Substitutions in an antibody Fv against a thioredoxin-like fold protein

The target is a thioredoxin-like fold domain-containing protein, or possibly one domain of it: MTKRLVEVFTAGCPLCDETVKLVQSLACESCEIQVWDLREGCSTHKCREKANQYGIHRVPAVVVNGKLTECCQNQQPISREALIAAGIGQR

The starting Fv, numbered sequentially along each chain: VH: QVQLQESGPGLVKPSETLSLTCTVSGGSVDSGDYWWGWIRQPPGKGLEWIGSIFLETLTYYNPSLKSRVTISVDTSKNQFSLKMNSMTAADTAVYYCARQAMYRASEDSSHYYGAFDYWGQGTLVTVSS VL: QSALTQPPSVSGAPGQRVAISCTGSSANIGDYGSVHWYQQLPRTAPKLLIYGSNKRPSGVPDRFSGSQSGTSASLVITGLQPEDEADYFCQSFSRDYEEYVFGTGTKVTVL

Co-folded model of the target and the binder:
């Protein structure tokens, strides 16, 4: 049984909470959700290294199975449709 | 406590690039606790947010200025900077740097709303021939 | 382009109460706690006066209070003093334009 890894990157930004909630609402039992807060709460600093490796220059950002979603690559708004197209909630 | 101080030229010619630096003391630009912002105020007028930066890589810019603004951080000097291209007379203003704190509405809230809790003294930039 | 609308000026005698409105839309004054206020004394930098719609930073007198209802916020000054003569700005975040926005500013005059 292979779980889809969904990582959400945040930094205490006005749009970040609604994106986390949207991802959580779309997630199915095949999804593993990890939220990375790039502020002081990122105790091991590993999430900042991941953000750099993914090329994240704006938050919120969503990564599915190690690939930055197309809307985030193009600095487009994160929408329900974009997240479903990235595979979140698909069986 | 944290203190911020703007530095840079007070006079810029039309079409040239403004370059300002904010020196932070009593805190660290790379602490991961705060965003760092630039705000301007034309003489006798209101405040306009230019942009904010978190660490060295995450930026938000005012959409009306985005095409000509770059904000950057120099952690070795504990500074962050503003570059604004293609200056015109309409860009004459006092430029402020500020620390931006993200406040929750309550302990249980996951919503954060940014406020500028410490400001530099401001520096007047005049765009004139 | 979004802006928060404030009255251009208000005035009061010493000891009186003044109120400053900040009017927006659901896109920029939606969630409670989304509005901050700044005091700008003449020829000085702005100073954070109220955050989270109704909270005072340390050192701000309790005669300053803030509230928010619907798409509007209010700053109230009771017991008006001569040193309260300043410009006051509200500030929030506009979800439509993904930008921080300041209000148009209100000059408080103490008569």
């Amino acid at each position: 049984m292979t779980k889809r890894l969904v990582e959400v990157f945040t930094a205490g930004c006005p749009l970040c909470d609604e994106t986390v909630k949207l991802v959580q609402s779309l997630a199915c039992e095949s999804c593993e959700i990890q939220v990375w807060d790039l502020r002081e709460g990122c105790s091991t600093h590993k999430c900042r290294e991941k953000a750099n490796q993914y090329g994240i220059h704006r938050v919120p950002a969503v990564v599915v199975n190690g690939k930055l979603t197309e809307c985030c690559q193009n600095q487009q708004p994160i929408s329900r449709e974009a997240l479903i197209a990235a595979g979140i909630g698909q069986r | 406590q944290v203190q911020l101080q703007e530095s840079g030229p007070g006079l810029v010619k039309p079409s040239e690039t403004l370059s300002l630096t904010c020196t932070v003391s009593g805190g660290s630009v790379d602490s991961g606790d705060y965003w760092w912002g630039w705000i301007r105020q034309p003489p006798g007028k209101g405040l306009e947010w230019i942009g904010s930066i978190f660490l060295e890589t995450l930026t938000y810019y005012n959409p009306s200025l985005k095409s000509r603004v770059t904000i950057s951080v120099d952690t070795s000097k504990n500074q962050f900077s503003l570059k604004m291209n293609s200056m015109t007379a309409a860009d004459t203003a006092v430029y402020y740097c500020a620390r931006q704190a993200m406040y929750r509405a309550s302990e249980d809230s996951s919503h954060y709303y940014g406020a500028f809790d410490y400001w530099g003294q401001g520096t007047l930039v005049t765009v004139s021939s | 382009q979004s802006a928060l609308t404030q009255p251009p000026s208000v005035s009061g005698a010493p000891g009186q109460r003044v109120a400053i409105s900040c009017t927006g839309s659901s896109a920029n004054i939606g969630d409670y706690g989304s509005v901050h206020w700044y005091q700008q004394l003449p020829r000085t930098a702005p100073k954070l006066l109220i955050y989270g719609s109704n909270k005072r930073p340390s050192g701000v007198p309790d005669r300053f209070s803030g509230s928010q209802s619907g798409t509007s916020a209010s700053l109230v000054i009771t017991g008006l003093q001569p040193e309260d003569e300043a410009d006051y700005f509200c500030q929030s975040f506009s979800r439509d334009y993904e930008e921080y926005v300041f209000g148009t500013g209100t000059k408080v005059t103490v008569l």

Every structure and binding outcome here is a prediction, and nothing was measured.

The first variant pairs heavy-chain L58R with light-chain R95M. L58 rests on the target's I56, H57 and V59, while R95 forms a salt bridge with its E18. After these substitutions, the binder is predicted to hold on far more loosely than the starting baseline. No reliable pose emerges. Placing a positive charge near the target's R58 and giving up a salt bridge could each be costly.

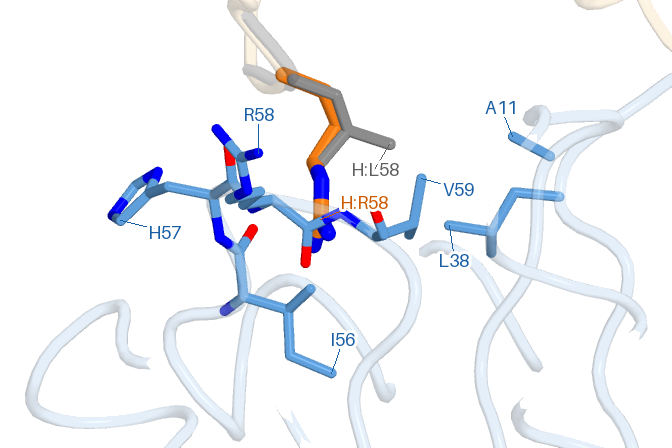
Heavy-chain L58R overlaid on the earlier pose near the target's I56, H57, R58 and V59, with the old side chain gray, the new one orange and target residues blue. Each close-up shows one of several predicted models, with close polar atoms joined by dashes; the text counts only contacts that most of the models share.

Next is heavy-chain W35Y/M102P. W35 hydrogen-bonds to the backbone of the target's A11 and contacts V59, and M102 lies against G12. The pair renders the binder more potent in the model and becomes the baseline. Y35 keeps the hydrogen bond and settles against A11, while P102 reaches both G12 and R39. Heavy-chain Y103 gains a backbone hydrogen bond to G12 as heavy-chain Y112 loses contact. Proline may steady CDR-H3, though either substitution could be responsible.

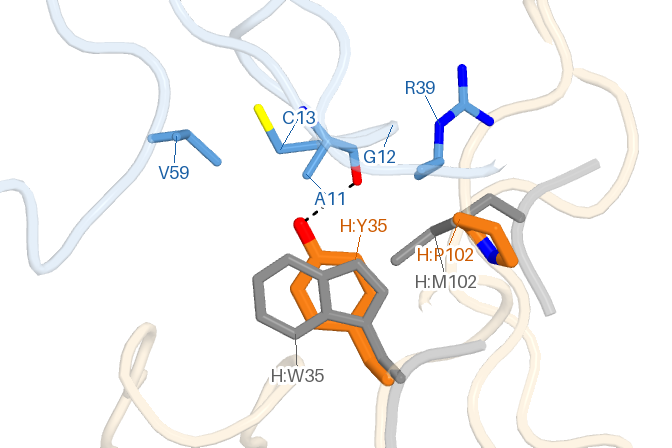
Heavy-chain W35Y/M102P beside the target's A11, G12, R39 and V59.

Heavy-chain L58I comes with light-chain G33F. L58 now lies along the target's I56 to V59, and G33 has no consistent contact. Here's the deal: predicted binding improves, and both carry forward. I58 gives up I56 but keeps the rest, and heavy-chain T57 gains a hydrogen bond to the target's H57. F33 covers the target's P14 and L15, plausibly burying greasy surface that glycine cannot reach.

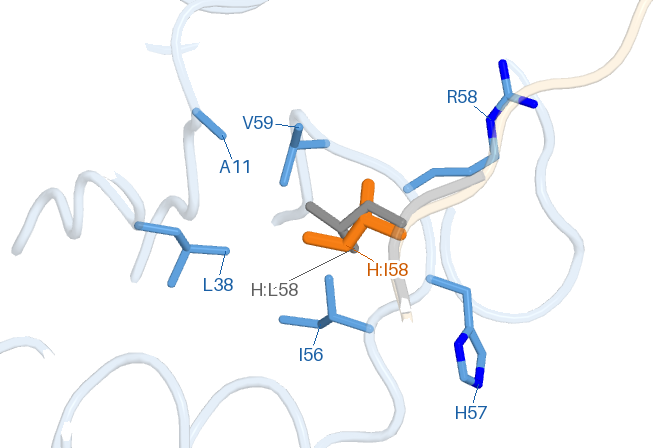
Heavy-chain L58I beside the target's I56, H57, R58 and V59.

Heavy-chain Y35P/Y60E replaces the tyrosine bonded to the target's A11 and the one that leans on R58 and bonds to the V59 backbone. Modelled in complex, this variant is seemingly a weaker binder than the baseline. P35 has no lasting contact and E60 only grazes V59. Both hydrogen bonds are gone, as is the one from heavy-chain Y103 to G12, which probably contributes.

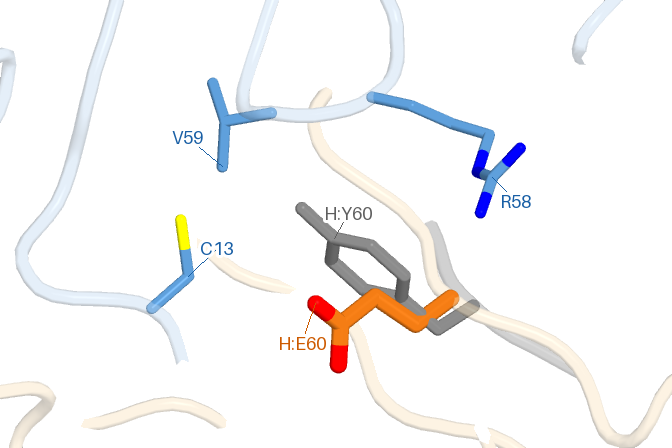
Heavy-chain Y60E near the target's C13, R58 and V59.

In heavy-chain G32Q/I58M, the outgoing glycine brushes the target's R39 and R48, and the isoleucine sits on H57, R58 and V59. The set is predicted to underperform the baseline. Q32 meets R39 and M58 spreads over L38, I56, H57 and V59, but the hydrogen bond from heavy-chain T57 disappears. Wider contact may not make up for a poorer backbone fit.

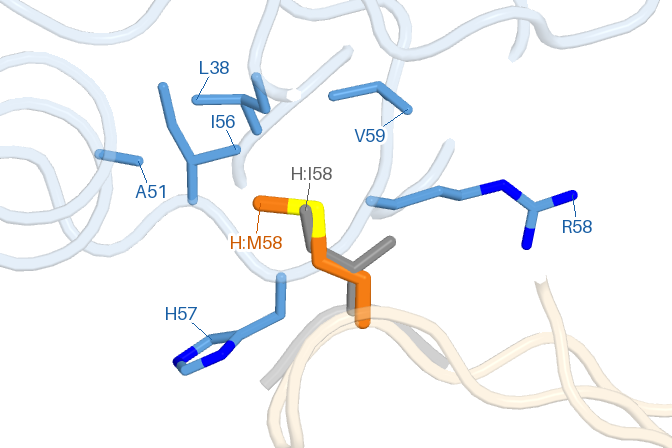
Heavy-chain I58M among the target's L38, I56, H57 and V59.

Heavy-chain F54L/Y60R changes the ring nestled against the target's A11, L38 and R39, plus the tyrosine at R58 and V59. With these, the computed grip is far looser than the baseline's. The pose shifts, leaving L54 skimming the target's L15 and R60 in a salt bridge with E18. That bridge apparently cannot replace the original fit, which F54 may anchor.

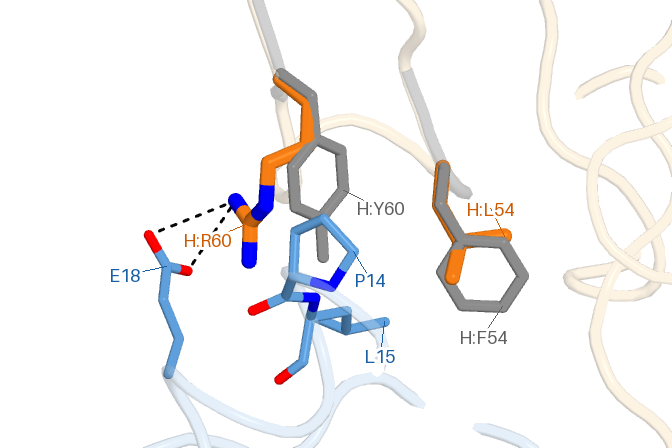
Heavy-chain F54L/Y60R near the target's P14, L15 and E18, with the old binder overlaid on the new pose.

Light-chain F33E/E98T concerns the ring on the target's P14 and L15 and the glutamate that contacts L15 and forms a salt bridge with R58. It makes the binder far less potent in the model. E33 finds no regular partner, and T98 hardly reaches L15 or R58. Losing hydrophobic cover and a charge pair together is the likely cause.

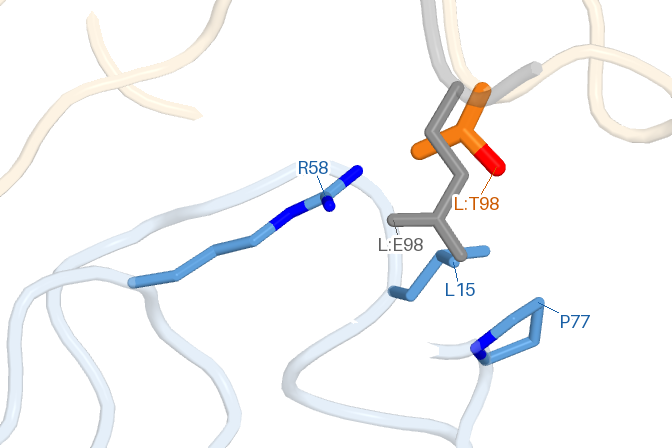
Light-chain E98T near the target's L15, R58 and P77.

Heavy-chain G32R with light-chain E98P replaces that same glutamate and the glycine at the edge of the target's R39 and R48. This one is predicted to bind worse than the baseline. P98 cannot form the salt bridge, and R32 lies against the target's R39. Like charges side by side may add to the loss.

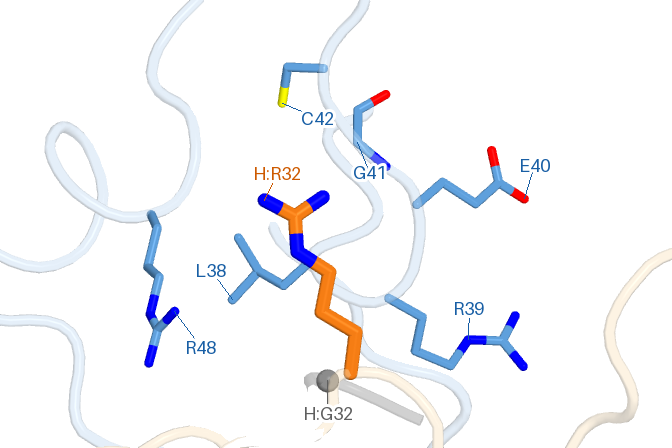
Heavy-chain G32R near the target's R39, E40 and R48.

Light-chain F33L/F93Y alters both phenylalanines on the target's P14 and L15. The modelled complex suggests a weaker binder. Y93 keeps its contacts, but L33 falls away, and heavy-chain Y113 loses P14. Leucine may be too short to do the ring's job at light-chain 33.

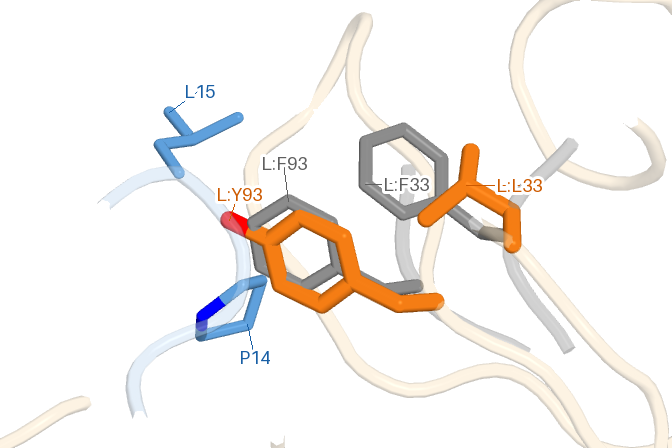
Light-chain F33L/F93Y beside the target's P14 and L15.

Light-chain F93Y returns with heavy-chain Y60Q, so the old contacts at issue are the target's P14 and L15, and R58 and V59, respectively. The set roughly matches the baseline in predicted binding and is not kept. Y93 again holds its place, although light-chain F33 loses L15, and Q60 merely brushes P14. This suggests that heavy-chain Y60 is dispensable, and points toward the partner substitutions in the earlier losses involving Y60 or F93.

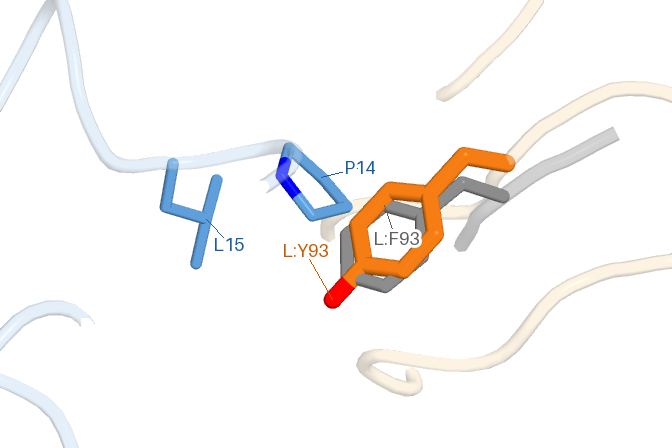
Light-chain F93Y beside the target's P14 and L15.

Now take heavy-chain F54I with light-chain Y100W. F54 sits on the target's A11, L38 and R39, while Y100 just reaches P14. Afterward, the binder is expected to hold on far more loosely. W100 does rest on P14, but I54 retains only R39, and heavy-chain Y35 and Y113 and light-chain F33 all lose contacts. Heavy-chain 54 may need its flat ring, though the bulky tryptophan could also displace its neighbours.

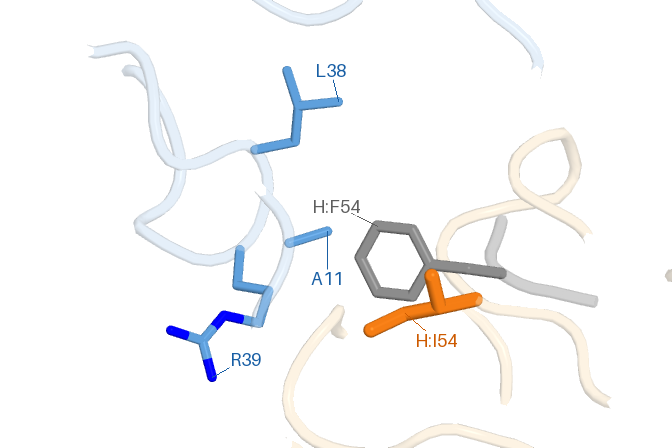
Heavy-chain F54I beside the target's A11, L38 and R39.

Heavy-chain Y60G/Q100L removes the tyrosine at the target's R58 and V59 and swaps a glutamine with no stable target contact. The pair raises predicted binding strength and becomes the baseline. Neither new residue touches the target consistently, so contacts don't explain the gain. An effect on loop shape or internal packing is possible.

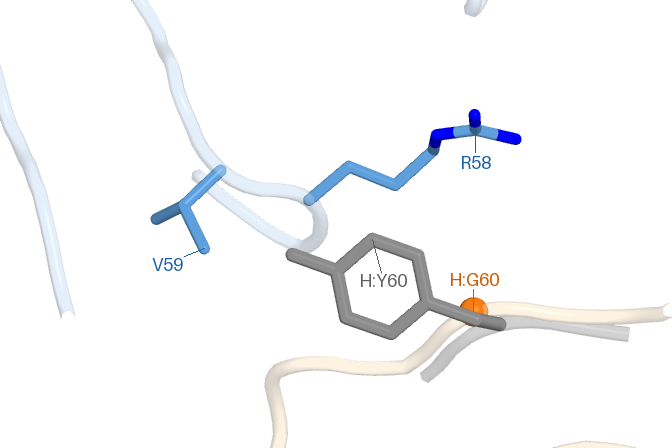
Heavy-chain Y60G near the target's R58 and V59.

Heavy-chain L55V with light-chain F93M changes the leucine against the target's R48 and the ring on P14 and L15. The upshot is far worse predicted binding, with no dependable pose. Valine has less reach, and methionine lacks the aromatic face that phenylalanine and tyrosine share, so either could matter.

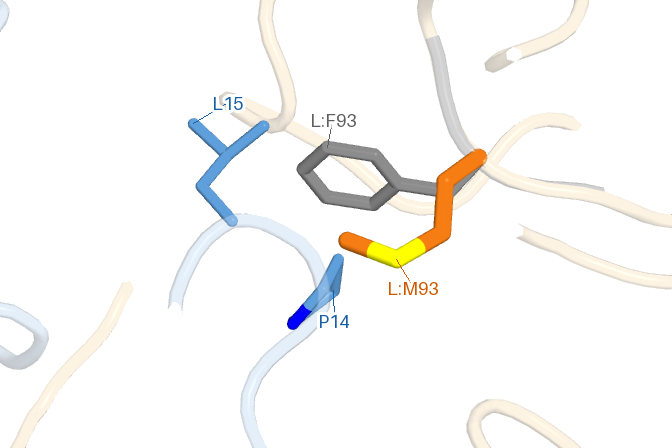
Light-chain F93M overlaid on the earlier pose at the target's P14 and L15.

In heavy-chain S31N/R104E, the serine being replaced grazes the target's R48, and the arginine sits near the like-charged R39. As modelled, this is a far weaker binder, and its pose is uncertain. Reversing the charge might seem to suit R39, but the target's acidic E40 is next door. Without a pose, that explanation is a guess, and N31 could be the cause.

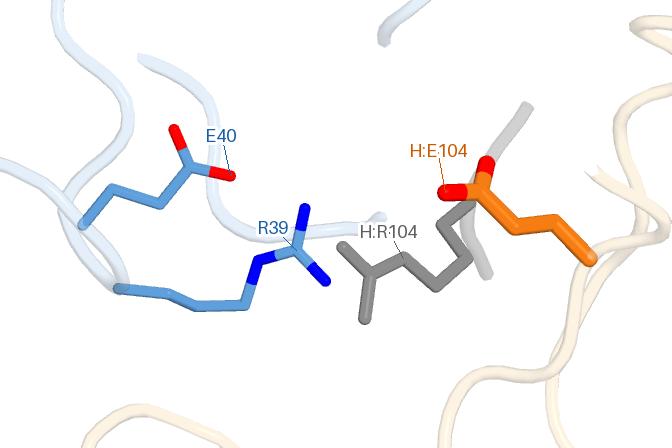
Heavy-chain R104E overlaid on the earlier pose near the target's R39 and E40.

Heavy-chain G32A/R104H changes the same arginine near the target's R39, along with the glycine skirting R39 and R48. Its predicted binding is about level with the baseline, which stays. A32 rests against R39, and H104 scarcely reaches it. A small residue seems tolerated at 32, and easing the apparent repulsion at 104 brings no evident benefit.

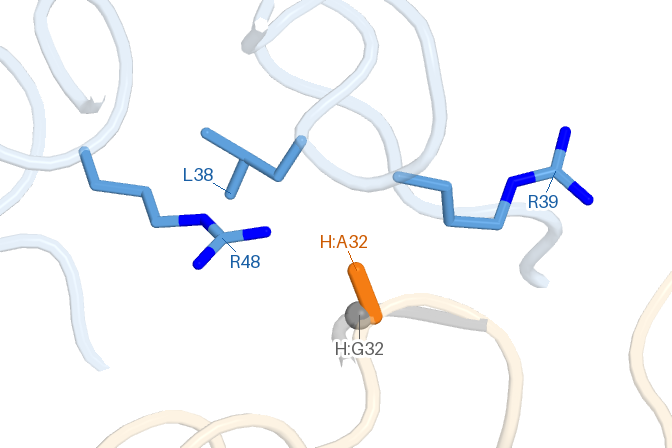
Heavy-chain G32A near the target's L38, R39 and R48.

The best design overall carries heavy-chain W35Y/L58I/Y60G/Q100L/M102P and light-chain G33F. It is predicted to bind far better than the start, with moderate confidence in the modelled interface.

Its sequences: VH: QVQLQESGPGLVKPSETLSLTCTVSGGSVDSGDYYWGWIRQPPGKGLEWIGSIFLETITGYNPSLKSRVTISVDTSKNQFSLKMNSMTAADTAVYYCARLAPYRASEDSSHYYGAFDYWGQGTLVTVSS VL: QSALTQPPSVSGAPGQRVAISCTGSSANIGDYFSVHWYQQLPRTAPKLLIYGSNKRPSGVPDRFSGSQSGTSASLVITGLQPEDEADYFCQSFSRDYEEYVFGTGTKVTVL

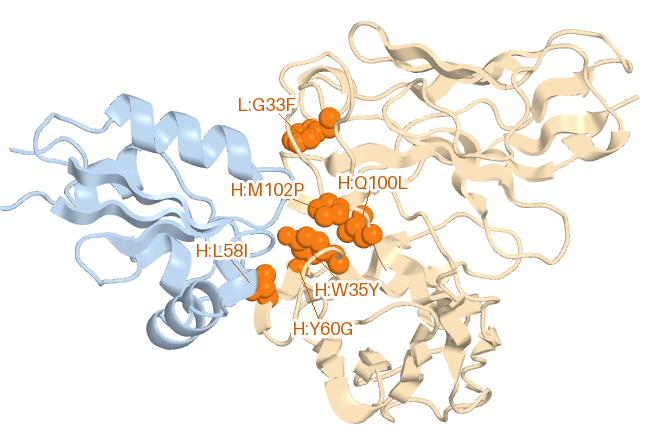
The final complex, with the target pale blue, the binder pale orange and side chains that differ from the start as orange spheres.

Since substitutions came in pairs, single-position preferences remain inferences. For the target's P14 and L15, the predictions favor aromatic cover: phenylalanine at light-chain 33 and phenylalanine or tyrosine at 93. On either side, they favor keeping light-chain R95 paired with the target's E18 and light-chain E98 with its R58.

Around the target's A11, G12, L38 and R39, they favor heavy-chain F54, a hydrogen-bonding tyrosine at 35 and proline at 102, with L55 against the target's R48. Along the target's H57 to V59, they favor a branched hydrophobe at heavy-chain 58, flanked by hydrogen bonds from T57 and T59. Heavy-chain 32 seems best kept small, and 60 needs no side chain, at least alongside heavy-chain L100.

The predictions argue against trading the central phenylalanines for non-aromatic residues, breaking the salt bridges, and introducing arginine at heavy-chain 32 or 58, where the target already has positive charge.